The target is a short-chain dehydrogenase from Archaea, and the sequence used may represent just one domain of it. The site lay on a group of beta strands rich in hydrophobic side chains, bordered by helices and loops. The binder was a 124-residue nanobody.

Target sequence: MKDKVCIVTGSNSGIGNETALALSNLGAKVVMVVRNKERGEKALSEIIKKTGNHNAVLMICDLSSFNSIRR

Starting nanobody: QVQLQESGGGLVQAGGSLRLSCATSTHILSLKAVAWFRQAPGKEREFVAVLLPNFGVTDYANSVKNRFTISRDNAKNTVYLQMNSLKPEDTAVYYCAASNSNIVTPDRESYANWGQGTQVTVSS

Modelled complex:
Amino acid sequence: MKDKVCIVTGSNSGIGNETALALSNLGAKVVMVVRNKERGEKALSEIIKKTGNHNAVLMICDLSSFNSIRR
Amino acid sequence: QVQLQESGGGLVQAGGSLRLSCATSTHILSLKAVAWFRQAPGKEREFVAVLLPNFGVTDYANSVKNRFTISRDNAKNTVYLQMNSLKPEDTAVYYCAASNSNIVTPDRESYANWGQGTQVTVSS
Repeated sequence: MKDKVCIVTGSNSGIGNETALALSNLGAKVVMVVRNKERGEKALSEIIKKTGNHNAVLMICDLSSFNSIRR
Repeated sequence: QVQLQESGGGLVQAGGSLRLSCATSTHILSLKAVAWFRQAPGKEREFVAVLLPNFGVTDYANSVKNRFTISRDNAKNTVYLQMNSLKPEDTAVYYCAASNSNIVTPDRESYANWGQGTQVTVSS
């Protein structure tokens, strides 16, 4: 997982948050894509706190318009 | 502080293409986000596109999706905006912006560093 870029949508929800946490623990570069800033900031803060991985980034956007690099 | 300089603006006919450049004073991979915004006369500055250099992730405003492409050349410390199928409504001053925050939004307040802008004019 190290150096892999992983995009997690809905990551301020229970399942999405746990996916982002697991990938962060494996050393992935995680982008959390959410619509709600406040819930997203809380989720990002918890992931950094629990993993120590400061390479996670929160992106606030309309999920229907988001494009990701697949590889 | 990172310095940003836009270039490549000009006059182009509707349906045409133009590529903007944003030269950065630091290595692109040291930036969390590089974005393009634009401001038409009498309007507020609005989000166009963003690139997260370390992630290779991009996003676009709905109004430019499928017509504009943000990209970069890490060796030249330059971010590009390729603008295809241009419309008169795309006429604006285009600004490059950068942020080192781990929270990336389409709001201009998320960006601490700005270029001076380059004019794009699309004639009918």

All structures and outcomes here were computed, with each effect read from a predicted interface score and none checked by experiment. Residues are numbered sequentially along each chain, not by an antibody scheme.

At the start, the nanobody's CDR2 loop covered a patch including target Val5, Val31 and Met59, while CDR3 paired its backbone with target Leu58 and Ile60. Each mutant was built from the best design so far, called the reference, and compared with it.

## Mutant 1: Gly56Asp

Gly56 in CDR2 only grazed target Ile69. With aspartate there, the mutant scored level with the reference, which was kept. Asp56 found no lasting partner, suggesting that this position lay outside the working interface.

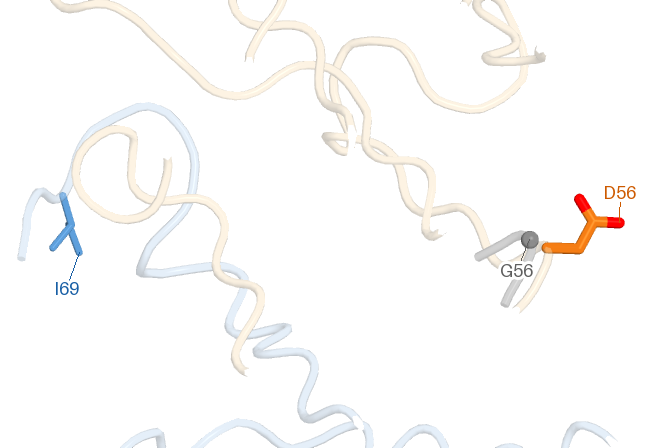
Gly56Asp near target Ile69, with the old side chain in gray, the new in orange and target residues in blue. Dashes in these pictures mark polar contacts in a single prediction; the text counts only contacts that most of the models share.

## Mutant 2: Leu52Thr and Val57Ile

In CDR2, Leu52 rested on target Val31 and Met59, and Val57 on target Ile7, Met59 and Phe66. The mutant scored below the reference and was dropped. It could not be placed confidently on the target. A shorter, polar threonine may have covered the hydrophobic patch poorly, though isoleucine's added bulk could also have been responsible.

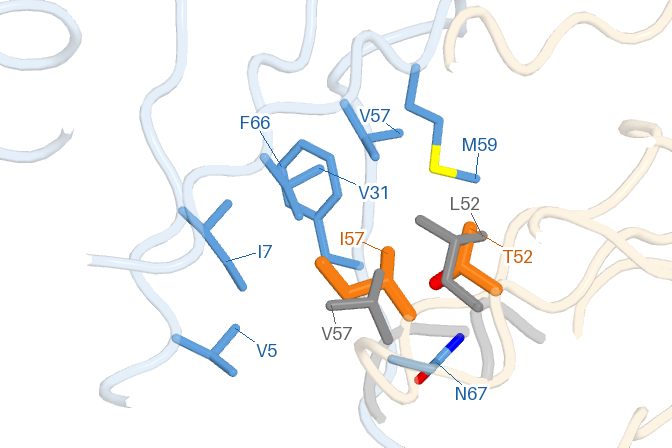
Leu52Thr and Val57Ile, with target Ile7, Val31, Met59 and Phe66.

## Mutant 3: Lys32Arg

Lys32 in CDR1 brushed target His54 and Val57. Arginine left the score essentially unchanged and was not adopted. It hydrogen-bonded to the backbone of target His54 and lay against target Val57, but these peripheral contacts apparently added little.

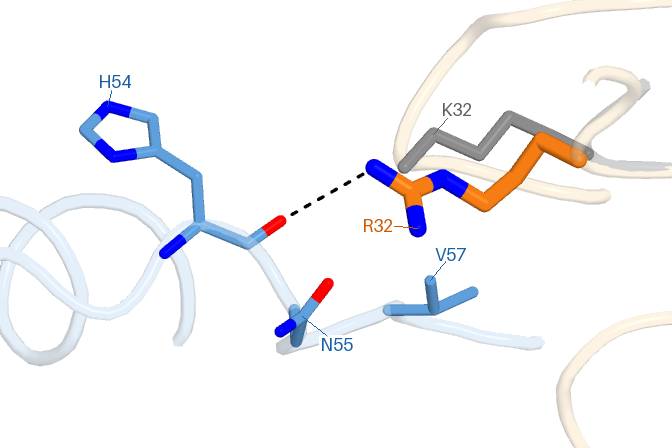
Lys32Arg beside target His54, Asn55 and Val57.

## Mutant 4: Asp59Ser

Asp59 in CDR2 lay against target Met59. The serine mutant was superior by the score and became the reference. Ser59 kept that contact, while binder Val104 lost its own with the same methionine. The contacts did not explain the gain, although removing a charge beside a nonpolar side chain may have helped.

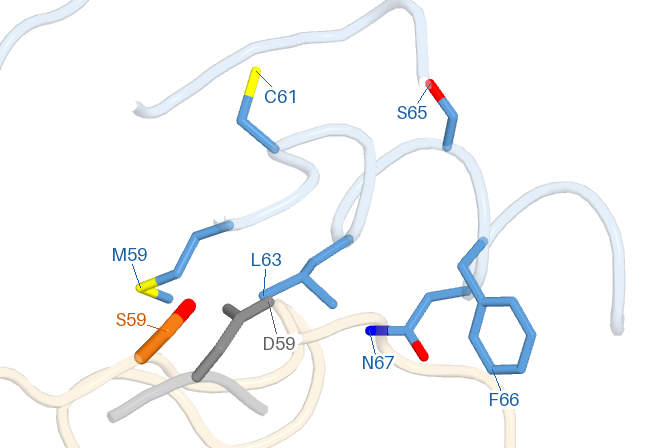
Asp59Ser, with target Met59, Ser65 and Phe66.

## Mutant 5: Phe55Leu and Ser59Ile

Phe55 in CDR2 spread across target Val5, Lys29, Val31, Asn55 and Val57, and Ser59 touched target Met59. Together the changes scored far below the reference and were discarded. No reliable binding arrangement emerged. Leucine may have lacked the ring's reach, or isoleucine may have crowded position 59.

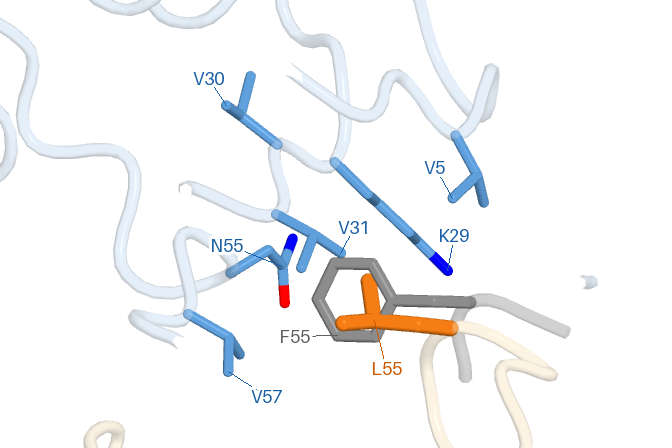
Phe55Leu among target Val5, Lys29, Val31, Asn55 and Val57.

## Mutant 6: Val57Thr and Ser59Thr

Binder Val57 now sat against target Ile7 and Met59, the latter shared with Ser59. This pair of threonines proved inferior by the score, so the reference stayed. Thr57 touched target Ile7, Phe66 and Ser68 but left Met59, while Thr59 kept Met59 and hydrogen-bonded to the backbone of target Ser65. That bond perhaps failed to offset a polar group among hydrophobic neighbors at position 57.

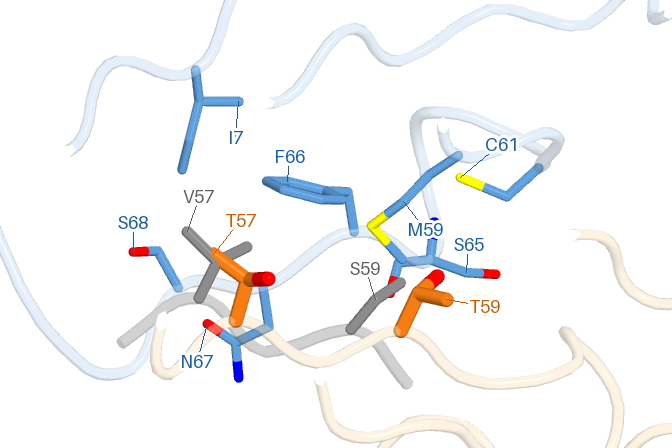
Val57Thr and Ser59Thr, with target Ile7, Met59, Ser65, Phe66 and Ser68.

## Mutant 7: Leu52Asp and Phe55Ile

Leu52 and Phe55 covered adjoining parts of the hydrophobic patch, meeting at target Val31. The mutant fell below the reference and was set aside. Its position on the target was uncertain. Burying a carboxylate is costly, and isoleucine covers less surface than phenylalanine, so either change could have hurt.

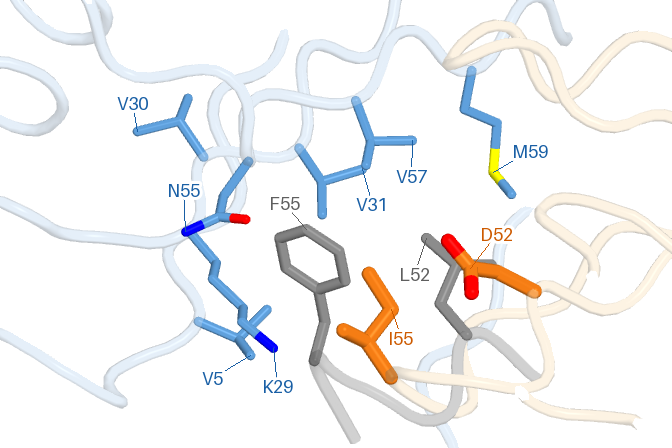
Leu52Asp and Phe55Ile, with target Val5, Lys29, Val31, Val57 and Met59.

## Mutant 8: Phe55Ala and Val104Tyr

Phe55 lay over target Val5, Val31 and their neighbors, while Val104 in CDR3 made backbone hydrogen bonds with target Leu58 and Ile60. The score dropped far below that of the reference, which was retained. The prediction gave no dependable complex. Alanine probably left a gap, and tyrosine may have been too bulky beside the paired strands.

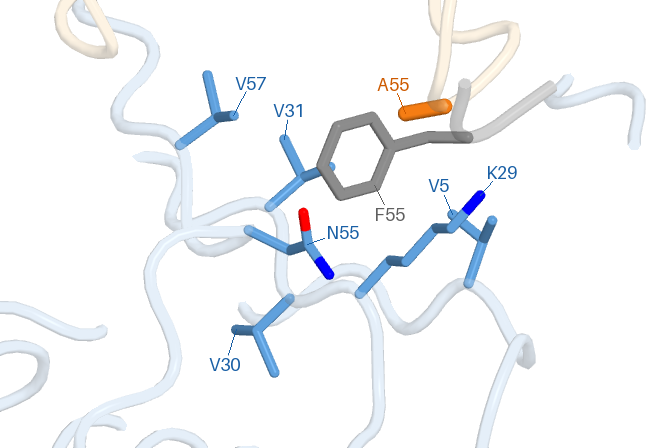
Phe55Ala facing target Val5, Lys29, Val31 and Val57.

## Mutant 9: Leu52Phe and Asn54Lys

Leu52 belonged to the cluster around target Val31 and Met59, and Asn54 in CDR2 had a backbone hydrogen bond with target Lys29. By the score this mutant was greatly inferior, and it went no further. No convincing placement was found. The ring may have overfilled its space, or the new lysine may have been repelled by target Lys29.

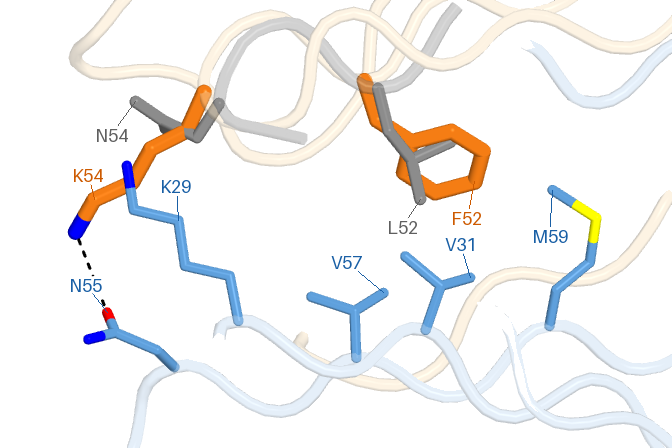
Leu52Phe and Asn54Lys, with target Lys29, Val31 and Met59.

## Mutant 10: Phe55Trp

Phe55 spanned the surface from target Val5 and Val31 to Lys29, Asn55 and Val57. Tryptophan scored above the reference and was carried forward. It kept all these partners and added a hydrogen bond to the backbone of target Asn55. Its indole offers both a broad face and an NH donor, which likely suited a nonpolar patch with a polar rim.

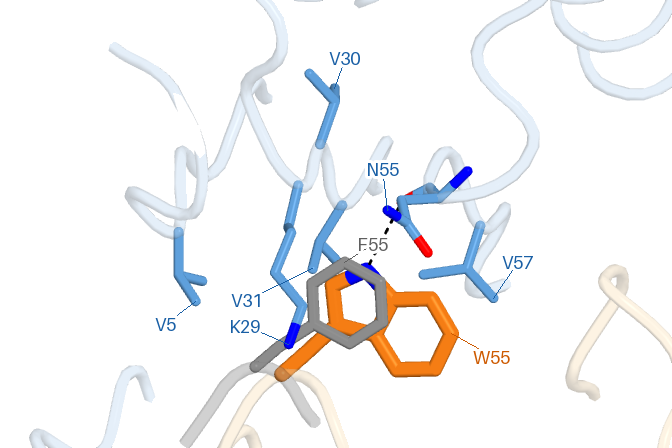
Phe55Trp among target Val5, Lys29, Val31, Asn55 and Val57.

## Mutant 11: Val104Phe

Val104 paired through its backbone with target Leu58 and Ile60. The phenylalanine mutant scored below the reference, so valine remained. Phe104 preserved the pairing and reached target Val57 and Met59. Meanwhile binder Asn102 gained a contact with target Val57, and binder Leu52 lost the one it had by then formed. The ring may have disturbed its neighbors' fit.

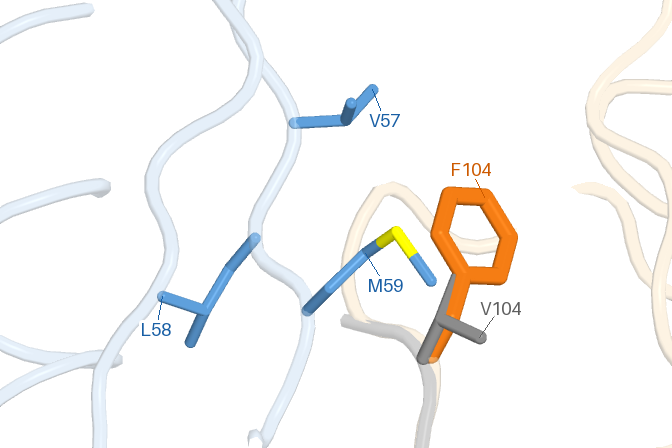
Val104Phe alongside target Val57, Leu58 and Met59.

## Mutant 12: Thr105Ala and Pro106Lys

In CDR3, Thr105 leaned on target Ile60, which Pro106 scarcely reached. The score was indistinguishable from that of the reference, and neither change was kept. Ala105 still met target Ile60 and Lys106 had no stable partner, suggesting that neither original side chain was essential.

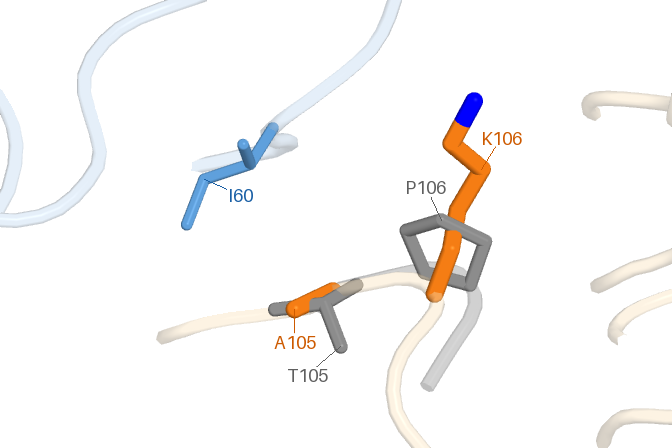
Thr105Ala and Pro106Lys near target Ile60.

## Mutant 13: Trp55Arg and Asn102Leu

Trp55 covered the patch around target Val31 and bonded to the backbone of target Asn55. Asn102 in CDR3 hydrogen-bonded to the backbones of target His54 and Ala56 and paired with target Leu58. The mutant was superior by the score, and both changes entered the reference.

Arg55 lay across target Val5, Lys29, Val31 and Val57 and bonded to the backbones of target Val30 and Asn55. Leu102 kept the strand pairing and traded the other bonds for packing on target His54. Binder Leu52 shifted from target Val57 to Val31, and binder Asn54 hydrogen-bonded to target Lys29. Arginine's long stem and donor-rich tip plausibly served both patch and rim, but its contribution could not be separated from leucine's.

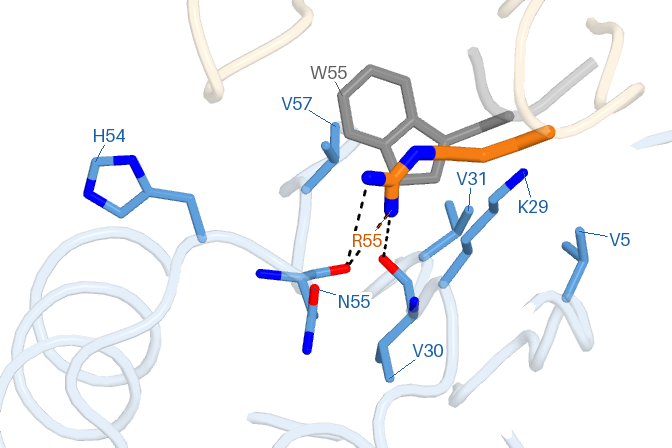
Trp55Arg, with target Val5, Lys29, Val30, Val31, Asn55 and Val57.

## Mutant 14: Val104Pro

Val104 still supplied backbone bonds to target Leu58 and Ile60. Proline scored far below the reference and was rejected. The modelled binding arrangement became unreliable. Proline has no backbone NH and restricts the chain's shape, so it probably broke the strand pairing.

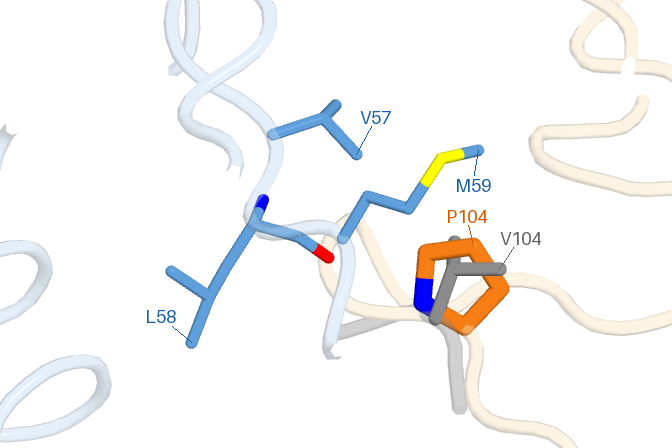
Val104Pro, laid onto the earlier design's pose, beside target Val57, Leu58 and Met59.

## Mutant 15: Val104Ile and Pro106Met

Val104 ran along target Leu58 and Ile60, and Pro106 made only glancing contact with the latter. This combination scored above the reference and replaced it. Ile104 maintained the pairing and nestled against target Val57 and Met59, while Met106 reached target Cys61. Isoleucine retains valine's strand-friendly branching and may have added packing without a ring's bulk, though methionine could equally account for the gain.

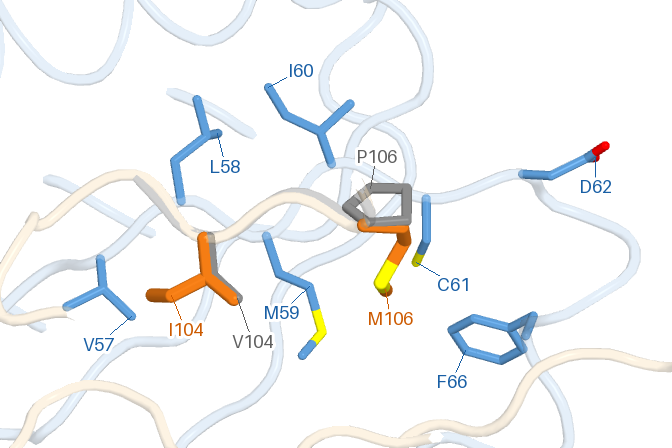
Val104Ile and Pro106Met along target Val57 to Cys61.

## Mutant 16: Arg55Ile

Arg55 covered target Val5, Lys29, Val31 and Val57 and bonded to the backbones of target Val30 and Asn55. The isoleucine mutant was far inferior by the score, and arginine stayed. Ile55 touched the valines but lost target Lys29 and the hydrogen bonds. Binder Leu52, Leu102 and Ile104 also parted from target Val31, His54 and Val57, respectively. Hydrophobicity without reach seemed insufficient here.

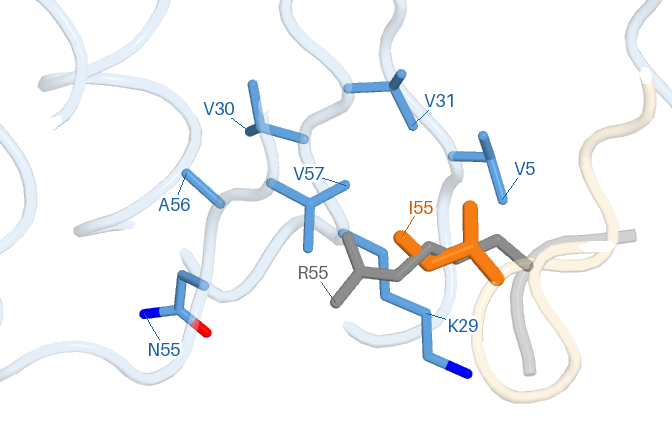
Arg55Ile among target Val5, Lys29, Val30, Val31, Asn55 and Val57.

## The resulting design

Mutant 15 was the best overall, carrying Phe55Arg, Asp59Ser, Asn102Leu, Val104Ile and Pro106Met. It scored far above the starting nanobody, with a confidently predicted interface.

Final nanobody: QVQLQESGGGLVQAGGSLRLSCATSTHILSLKAVAWFRQAPGKEREFVAVLLPNRGVTSYANSVKNRFTISRDNAKNTVYLQMNSLKPEDTAVYYCAASNSLIITMDRESYANWGQGTQVTVSS

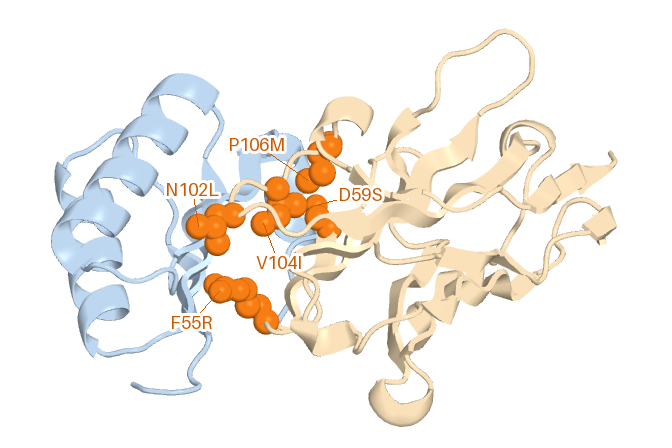
The whole final complex, with the target in pale blue, the nanobody in pale orange and side chains that differ from the start as orange spheres.

## What the target wants

The predictions favored a CDR3 backbone paired with target Leu58 and Ile60, with Leu102, Ile103, Ile104 and Met106 packing alongside it. Binder position 104 suited valine or isoleucine, whereas aromatic rings and especially proline fared poorly.

In CDR2, they favored a long side chain at position 55, ideally tryptophan or arginine, able to cover target Val5, Val31 and Val57 and donate hydrogen bonds to the nearby backbone. Every mutant with a smaller aliphatic residue there lost ground. Serine was preferred to aspartate at binder position 59. Leu52, Asn54 and Val57 of the binder appeared best left alone, although they were only tested in paired changes. Overall, the predictions argued against polar groups in the hydrophobic center, extra bulk beside the paired strands and anything that interrupts their backbone bonds.